# A minibinder for a YdhG-like domain-containing protein

A tryptophan on a loop, among lysines, arginines and a few hydrophobic side chains, marks the binding site on our target, a YdhG-like domain-containing protein. The binder is a 63-residue helical miniprotein. All structures and binding outcomes here come from computation, and none has been measured.

Target sequence: MDKGGINNPEENKSASMQIDKIIKEERTWKGEILIKIRKVINETDPRIYEEVKWKKPSNPAGIPVWSYNGIICFGNILKNSVRLTFPKGVKVVDQDGLFNSRMDSKTVRAVDYFENDTIDEKKLTSVILQIIDMNEKNALKKK

Starting binder: QDEDDDEEEDEEKAIALAKIEEALRKIRRMIRKLRKSGASSRLIEKLQEIAKVLKKYKAMLMQ

This is the structural model for those sequences.
């Protein structure tokens, strides 16, 4: 891990307000999914902080990112789904089958959420805690 | 540009970040081994310069 492991409360408040706006402006079931996902992620571990990244002309607001000593996961609002992507997903033991997308990737895994989906909190929390542990161990090795 | 194309670009950035972090870990291990063997500081300094460039690129991708 590197600079992304530094938690800055003032930047977190700004990012959280930006995520609030992203959700507010998404006036569909996708916004509701994002609220639920965000709640589960943030409740998993208080050391998780929010960021907004990868602003571009086609998406000037950027996307929500959840981090602890590096990226844990990030969320995209897609045409037909809300996708939560885990950059270290292939290293996770996904015993209960959270992941349903990017199953052919050599690096990442993802969950596509569709209208009327519920958030399986236990499966999501389990994946997040494994990544936090990986990120923590990697940060200690930088010493 | 459609949302799926944006997501693919975001994913590509995430993959690049993972590769950079792995490369930085390898460089740190190489430097530790070189110091234990008494290698010249010139080789270690070259590796540190490569790490510096990678850290700069990583910072750009994190925006």
């Amino acid at each position: 891990m590197d600079k992304g492991g530094i938690n800055n409360p003032e930047e977190n408040k700004s990012a959280s307000m930006q995520i609030d706006k992203i959700i507010k402006e998404e006036r569909t079931w996708k916004g509701e999914i994002l609220i639920k996902i965000r709640k589960v992620i943030n409740e998993t571990d208080p050391r998780i902080y929010e960021e907004v990244k990868w602003k571009k002309p086609s998406n000037p607001a950027g996307i929500p990112v959840w981090s602890y000593n590096g990226i844990i996961c990030f969320g995209n609002i897609l045409k037909n789904s809300v996708r939560l992507t885990f950059p270290k997903g292939v290293k996770v033991v996904d015993q209960d089958g959270l992941f349903n997308s990017r199953m052919d990737s050599k690096t990442v895994r993802a969950v596509d959420y569709f209208e009327n989906d519920t958030i399986d909190e236990k499966k999501l929390t389990s994946v997040i805690l494994q990544i936090i542990d990986m990120n923590e161990k990697n940060a200690l090795k930088k010493k | 540009q459609d949302e799926d194309d944006d997501e693919e670009e975001d994913e590509e950035k995430a993959i690049a970040l993972a590769k950079i972090e792995e490369a930085l870990r390898k460089i740190r291990r190489m430097i530790r081994k070189l110091r234990k063997s008494g290698a010249s500081s010139r080789l270690i300094e070259k590796l540190q310069e490569i790490a510096k460039v990678l850290k700069k690129y990583k910072a750009m991708l994190m925006q």

The binder's first helix lays D10 and K13 against that tryptophan, the target's W54. Binder D10 also forms a salt bridge with target K56, while binder E7 and E11 pair with target arginines. The binder's C-terminus hydrogen-bonds to target K53 and W54.

Changes always refer to the binder. Each mutant is built on the running best and compared with it, beginning with the starting design.

## D4E/D10E/K13Y/L17I

If D4E/D10E/K13Y/L17I were made, would binding suffer? Yes, it is predicted to suffer badly.

Binder E10 keeps the salt bridge to target K56 and reaches F74, but loses the hydrogen bond to N76. Binder Y13 lies against target W54, as the lysine did, and positions 4 and 17 lose their faint contacts. The pose shifts, perhaps because the longer acid fits less well, though the changes cannot be judged separately.

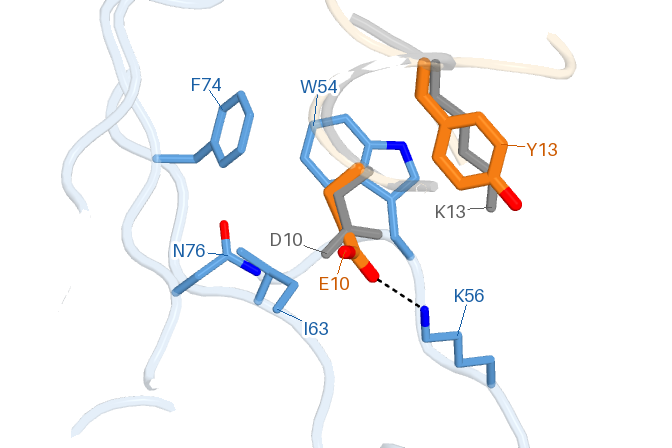
D10E and K13Y near target W54, K56, F74 and N76, with old side chains gray, new ones orange and target residues blue. Only one of the repeated predictions is pictured each time, with dashes for its possible hydrogen bonds; some don't hold up in repeat predictions, and the text doesn't count them.

## E7I/L17E/R32K/K58A

Does E7I/L17E/R32K/K58A affect how the binder holds the target? It seems to: modelled binding weakens.

Binder E7 formed salt bridges with target R83 and R102, whereas the uncharged isoleucine keeps only the contact with L78. Binder A58 gives up a salt bridge to target D2, and K32 remains marginal. Binder E17 gains a bridge to target K53, but in the shifted pose this apparently fails to cover the losses.

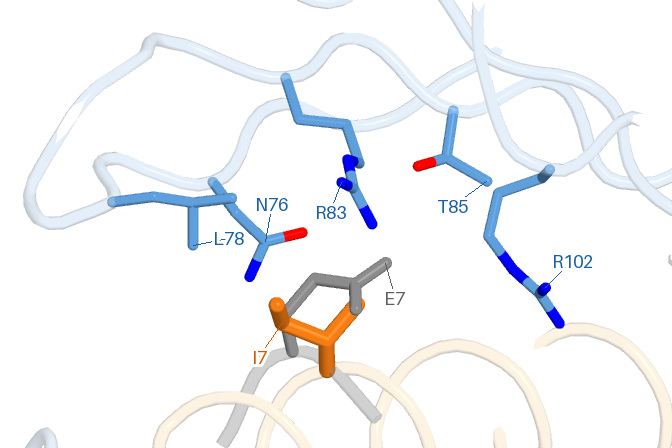
E7I beside target N76, L78, R83 and R102.

## E3N/D6K/A14P/R32H

Is there reason to worry about E3N/D6K/A14P/R32H? Yes, binding is predicted to worsen.

Binder N3 leaves target L78, and H32 makes no lasting contact. Binder K6 loses the hydrogen bond to target S58 and brings positive charge to a position that rested on K56. Proline 14 meets target W54, I63 and F74, where alanine met F74 and P87. Proline lacks the backbone NH that a helix uses, which may contribute to the different pose.

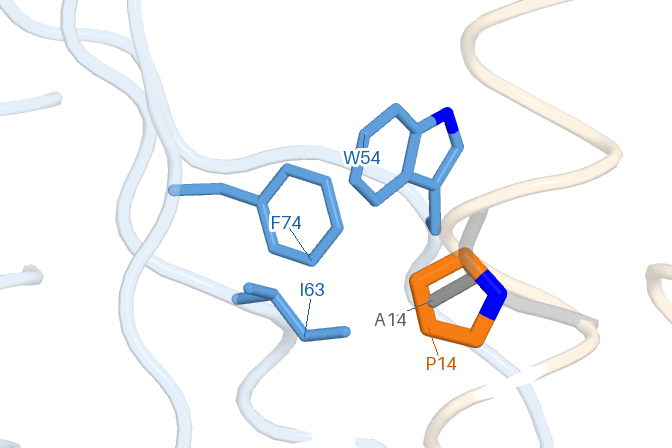
A14P near target W54, I63 and F74, with the old binder laid onto the new pose.

## E3K/E7F

Where does E3K/E7F stand relative to the running best? Behind it in predicted binding.

Binder F7 lies against target N76, R83 and R102, but without the glutamate's salt bridges. Binder K3 merely brushes target L78 and nearby residues. Both changes remove negative charge facing a basic surface, a plausible cause of the decline.

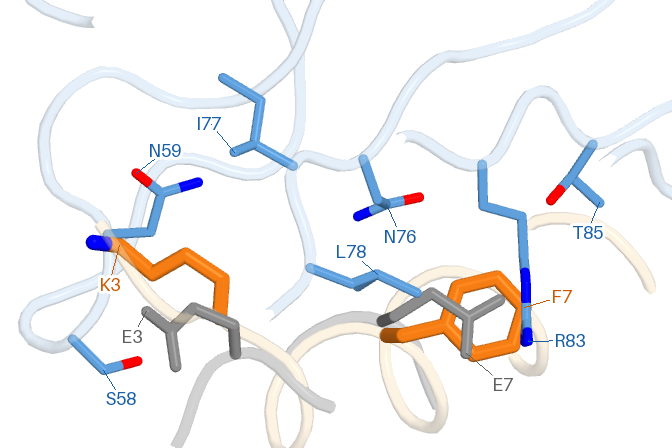
E7F and E3K among target S58, N76, L78 and R83.

## E7T/E21L

Is complex formation favoured or disfavoured by E7T/E21L? Disfavoured, according to the prediction.

The short, neutral threonine at binder position 7 retains target N76 but loses L78 and both arginines. Binder L21 only grazes target G70, and the pose shifts. Since binder E21 had no stable contact to lose, position 7 is the likelier cause.

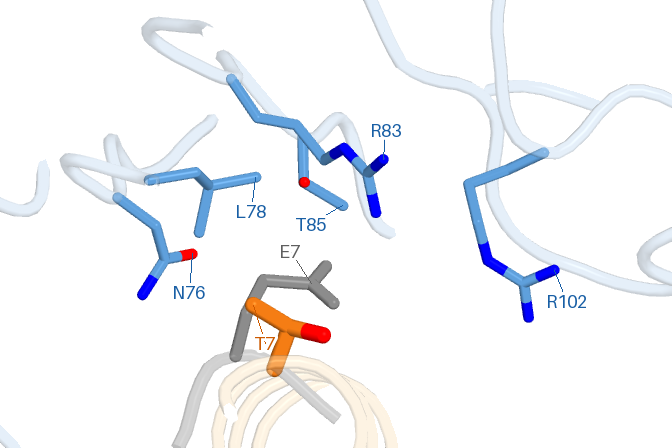
E7T with target N76, L78, R83 and R102.

## Q1Y/D10V

What outcome is expected for Q1Y/D10V? Binding is likely to be far weaker than for the running best.

The mutant cannot be placed reliably on the target, so its contacts are unknown. Binder Q1 had no lasting contact, which points toward position 10. Valine can reproduce neither the aspartate's salt bridge to target K56 nor its hydrogen bond to N76, and its branched side chain is less suited to a helix than most hydrophobic ones.

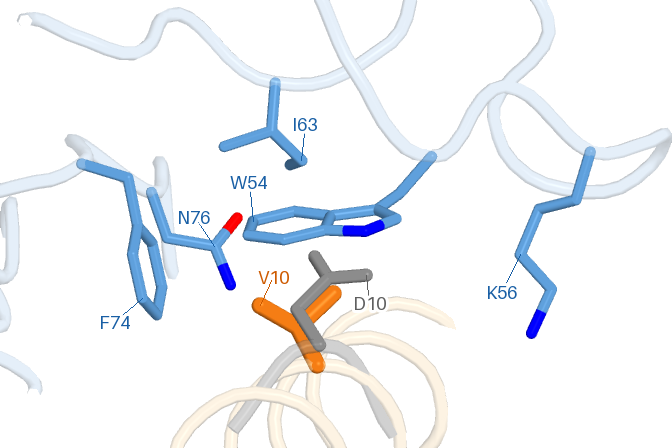
D10V and target W54, K56, I63, F74 and N76.

## E3V/E9Y/I15L/L17S

Would binding suffer with E3V/E9Y/I15L/L17S? Yes, the predicted loss is large.

Binder V3 still rests on target L78, but Y9 replaces a salt bridge to target K56 with simple contact. Binder L15 keeps target V108 and loses T107, while S17 no longer reaches target W54 or I71. Lost charge and thinner packing may add up.

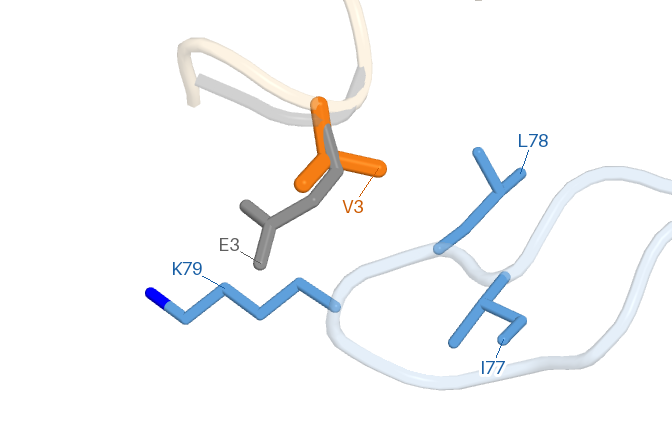
E3V beside target I77, L78 and K79.

## E3P/D10F/R28K/M62N

Does E3P/D10F/R28K/M62N affect binding? It doesn't appear to: predicted binding is about level, and the starting design remains the running best.

Binder F10 gives up the polar bonds to target K56 and N76 but sits among W54, I63 and F74, reasonable company for an aromatic ring. In the shifted pose, binder D6 takes over a salt bridge to target K56. Binder P3 stays on target L78, K28 leaves target K142, and N62 hydrogen-bonds to target K53. Gains and losses may be cancelling.

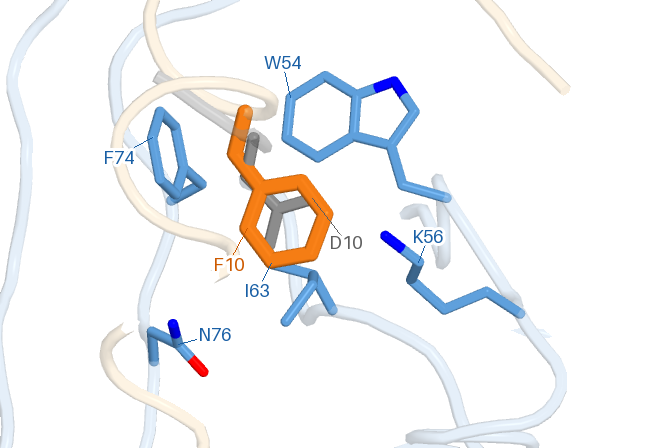
D10F among target W54, K56, I63, F74 and N76.

## E9K/L17E

Should E9K/L17E be a concern? Yes, binding is predicted to become much worse.

Reversing the charge at binder position 9 removes a salt bridge to target K56. Binder E17 pairs with target K53 and touches I71, yet elsewhere binder E7 loses its bridge to target R102 and binder E11 leaves target V108. As before, the new pair at position 17 does not appear to compensate.

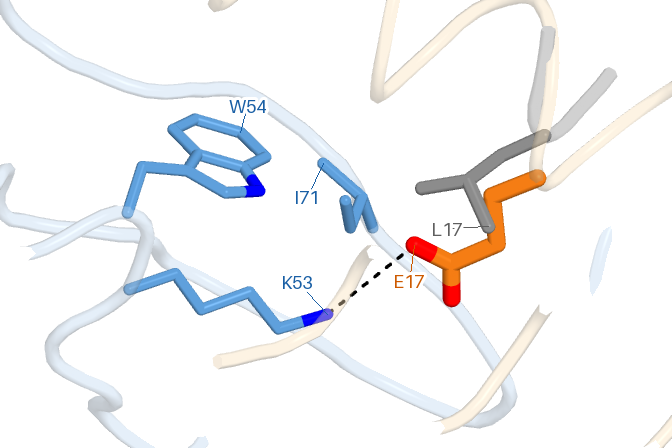
L17E near target K53, W54 and I71.

## E11A/K13P/L17F/R28Q

How does E11A/K13P/L17F/R28Q compare with the running best? It falls far behind in modelled binding.

No dependable arrangement of the complex emerges. Alanine cannot replace binder E11's salt bridge to target R102, and proline 13 could distort the helix beside target W54. What binder F17 and Q28 contribute is unknown.

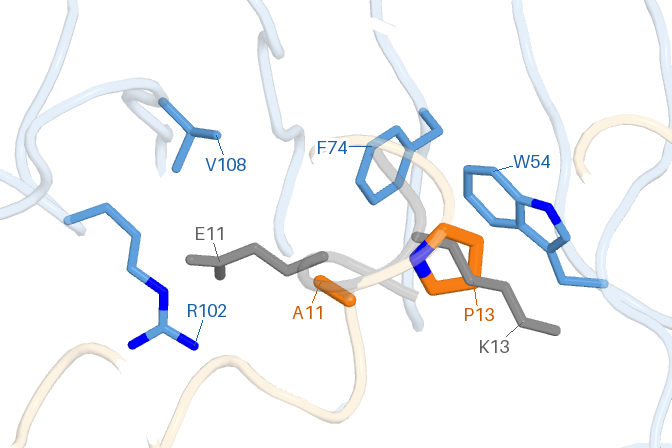
E11A and K13P near target W54, R102 and V108, with the mutant laid onto the earlier design's pose.

## D10T/R28M

Does D10T/R28M favour or disfavour the complex? The prediction strongly disfavours it.

Binder T10 keeps the hydrogen bond to target N76 and adds contact with F74, but loses the salt bridge to K56, which binder D6 picks up. Binder M28 only skims target K142, where arginine lay against it. These modest differences do not fully explain so large a drop.

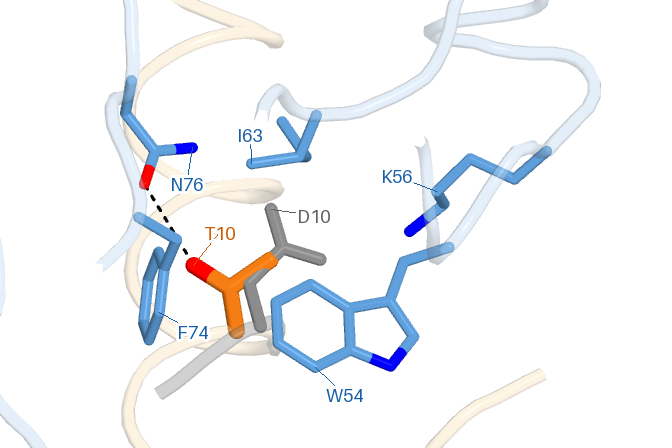
D10T with target W54, K56, F74 and N76.

## E7L/D10P

What should we expect of E7L/D10P? Binding is likely to be severely impaired.

Binder L7 touches only target R83, and binder P10 touches target W54 and F74. All the salt bridges and hydrogen bonds of both acids disappear, and proline may also strain the helix. A new bridge from binder E11 to target R83 seems insufficient.

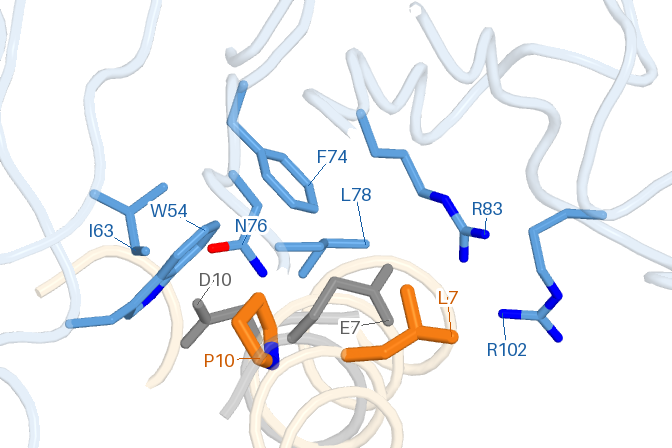
E7L and D10P facing target W54, F74, N76, R83 and R102.

## E8Q/E11Y/E21M/K58R

If E8Q/E11Y/E21M/K58R were introduced, would binding suffer? Yes, and heavily, by the prediction.

The mutant's placement is too uncertain to read contacts from. Binder E8 and E21 had little or no contact, and K58R preserves charge. That makes E11Y the main suspect, since tyrosine cannot form a salt bridge with target R102, although the broader loss of negative charge could also matter.

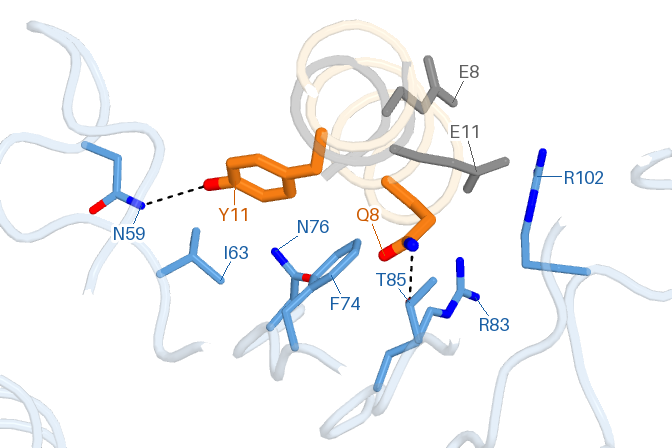
E11Y and E8Q near target N76, R83 and R102.

## R25G/M62N

Does R25G/M62N affect how the binder holds the target? It seems to: predicted binding improves, and this mutant becomes the running best.

Binder R25 sat close to target K91, positive against positive. Glycine removes that pairing and lightly touches target N138. Binder N62 hydrogen-bonds to target K53, where methionine offered only a backbone bond. Binder A14, L17 and A18 gain contacts with target W54, I71 and K88 respectively, although binder E7 loses its bridge to target R102.

Relieved repulsion may let the helix settle closer. M62N also appeared in the level mutant, but neither change is tested alone.

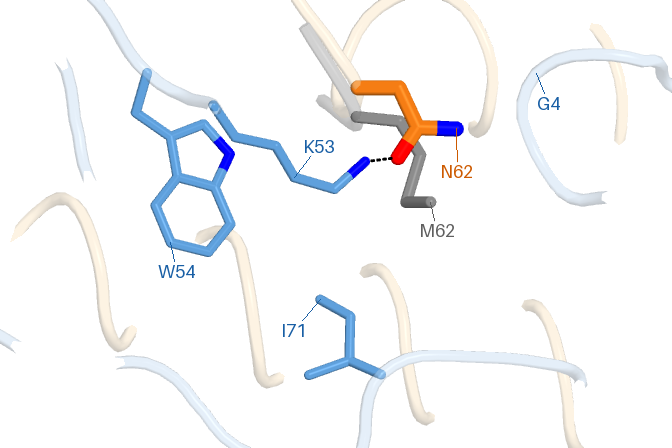
M62N near target K53, W54 and I71.

## D10V/E11W/I15Y/L17A

Need we worry about D10V/E11W/I15Y/L17A? Yes, predicted binding is far worse than for the new running best.

No trustworthy pose is found. The changes remove the binder acids that pair with target K56 and R102, put bulky rings at positions that faced target V108, and shorten the leucine that touched target I71. Any of these could contribute.

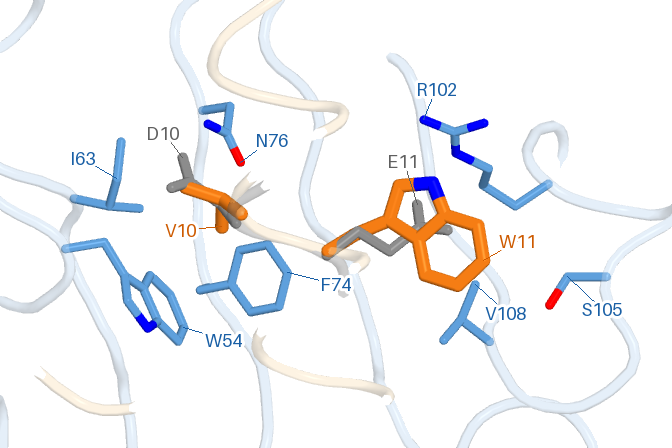
D10V and E11W near target W54, N76, R102 and V108.

## D4E/K26N/R28Y/K55E

Where does D4E/K26N/R28Y/K55E stand against the running best? Ahead in predicted binding, so it becomes the running best.

The longer E4 turns the binder's slight touch on target L78 into a steady contact. Binder N26 hydrogen-bonds to target K141, where lysine only brushed N138. Binder Y28 trades a hydrogen bond to the backbone of target N138 for contact with K142. Binder E55 makes no lasting contact, while binder E21 gains a salt bridge to target K142.

Removing positive charge plausibly suits the target's lysine-rich end. That cannot be the whole explanation, since R28M and R28Q appeared in much poorer mutants, and the credit here belongs to the group.

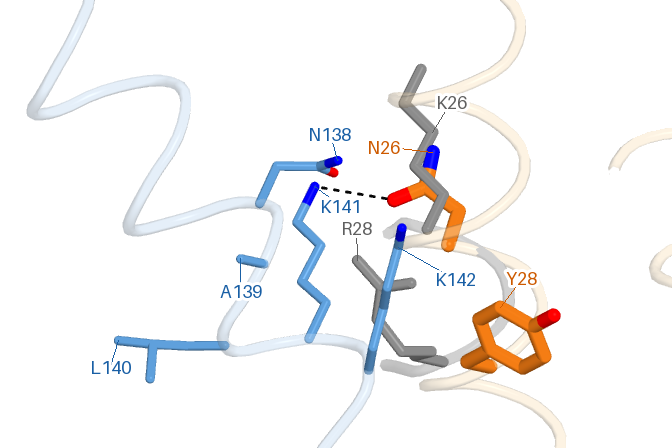
R28Y and K26N beside target N138, K141 and K142.

## D10I/E21D

Is complex formation favoured or disfavoured by D10I/E21D? It is predicted to be disfavoured.

Binder I10 adds contact with target I63 and F74 but loses the bonds to K56 and N76. Binder D21 keeps the backbone hydrogen bond to target N138 and loses the salt bridge to K142, probably because aspartate is shorter. The extra hydrophobic contact does not seem to repay these losses.

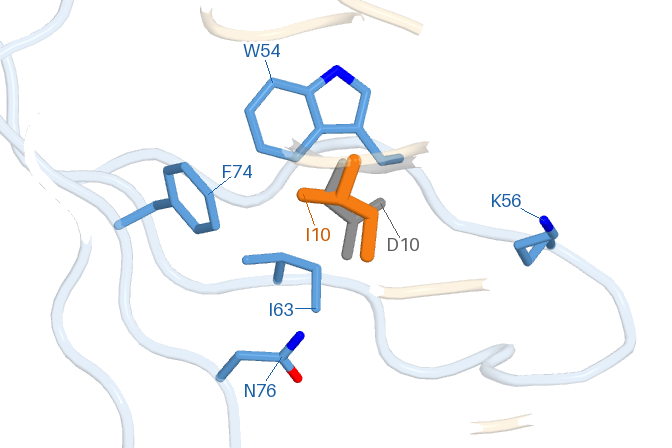
D10I among target W54, K56, I63, F74 and N76.

## The final design

The overall best carries R25G/M62N and D4E/K26N/R28Y/K55E. It is predicted to bind far better than the starting design, and its interface is modelled with confidence.

Final binder: QDEEDDEEEDEEKAIALAKIEEALGNIYRMIRKLRKSGASSRLIEKLQEIAKVLEKYKAMLNQ

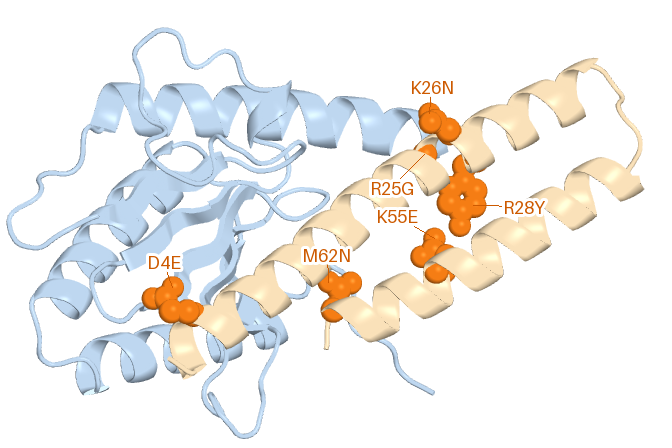
The whole final complex, with the target pale blue, the binder pale orange and side chains that differ from the start as orange spheres.

## What this target wants

The predictions favour an acidic first helix. On the binder, keep E7 for target R83, E11 for target R102, and D6, E9 and D10 around target K56. Aspartate suits position 10, where it also hydrogen-bonds to target N76. Phenylalanine is the only replacement there found in a mutant that held level, and it had other changes alongside.

Beside these acids, the favoured designs keep the binder's small A14 against target W54, F74 and P87, and its I15 against target T107 and V108. Every mutant that replaced binder L17 fared worse, though always with other changes.

Toward the target's K91, K141 and K142, the predictions favour less positive charge: binder E21 and E22 supply salt bridges, G25 removes a like-charge pairing, and N26 and Y28 add polar and aromatic contact. At the binder's C-terminus, N62 meets target K53 while the backbone holds target W54.

Avoid neutralising or reversing the central acids, placing proline in the middle of the first helix, and facing the target's lysines with more positive charge. Because changes always came in groups, these preferences are inferences from the predictions.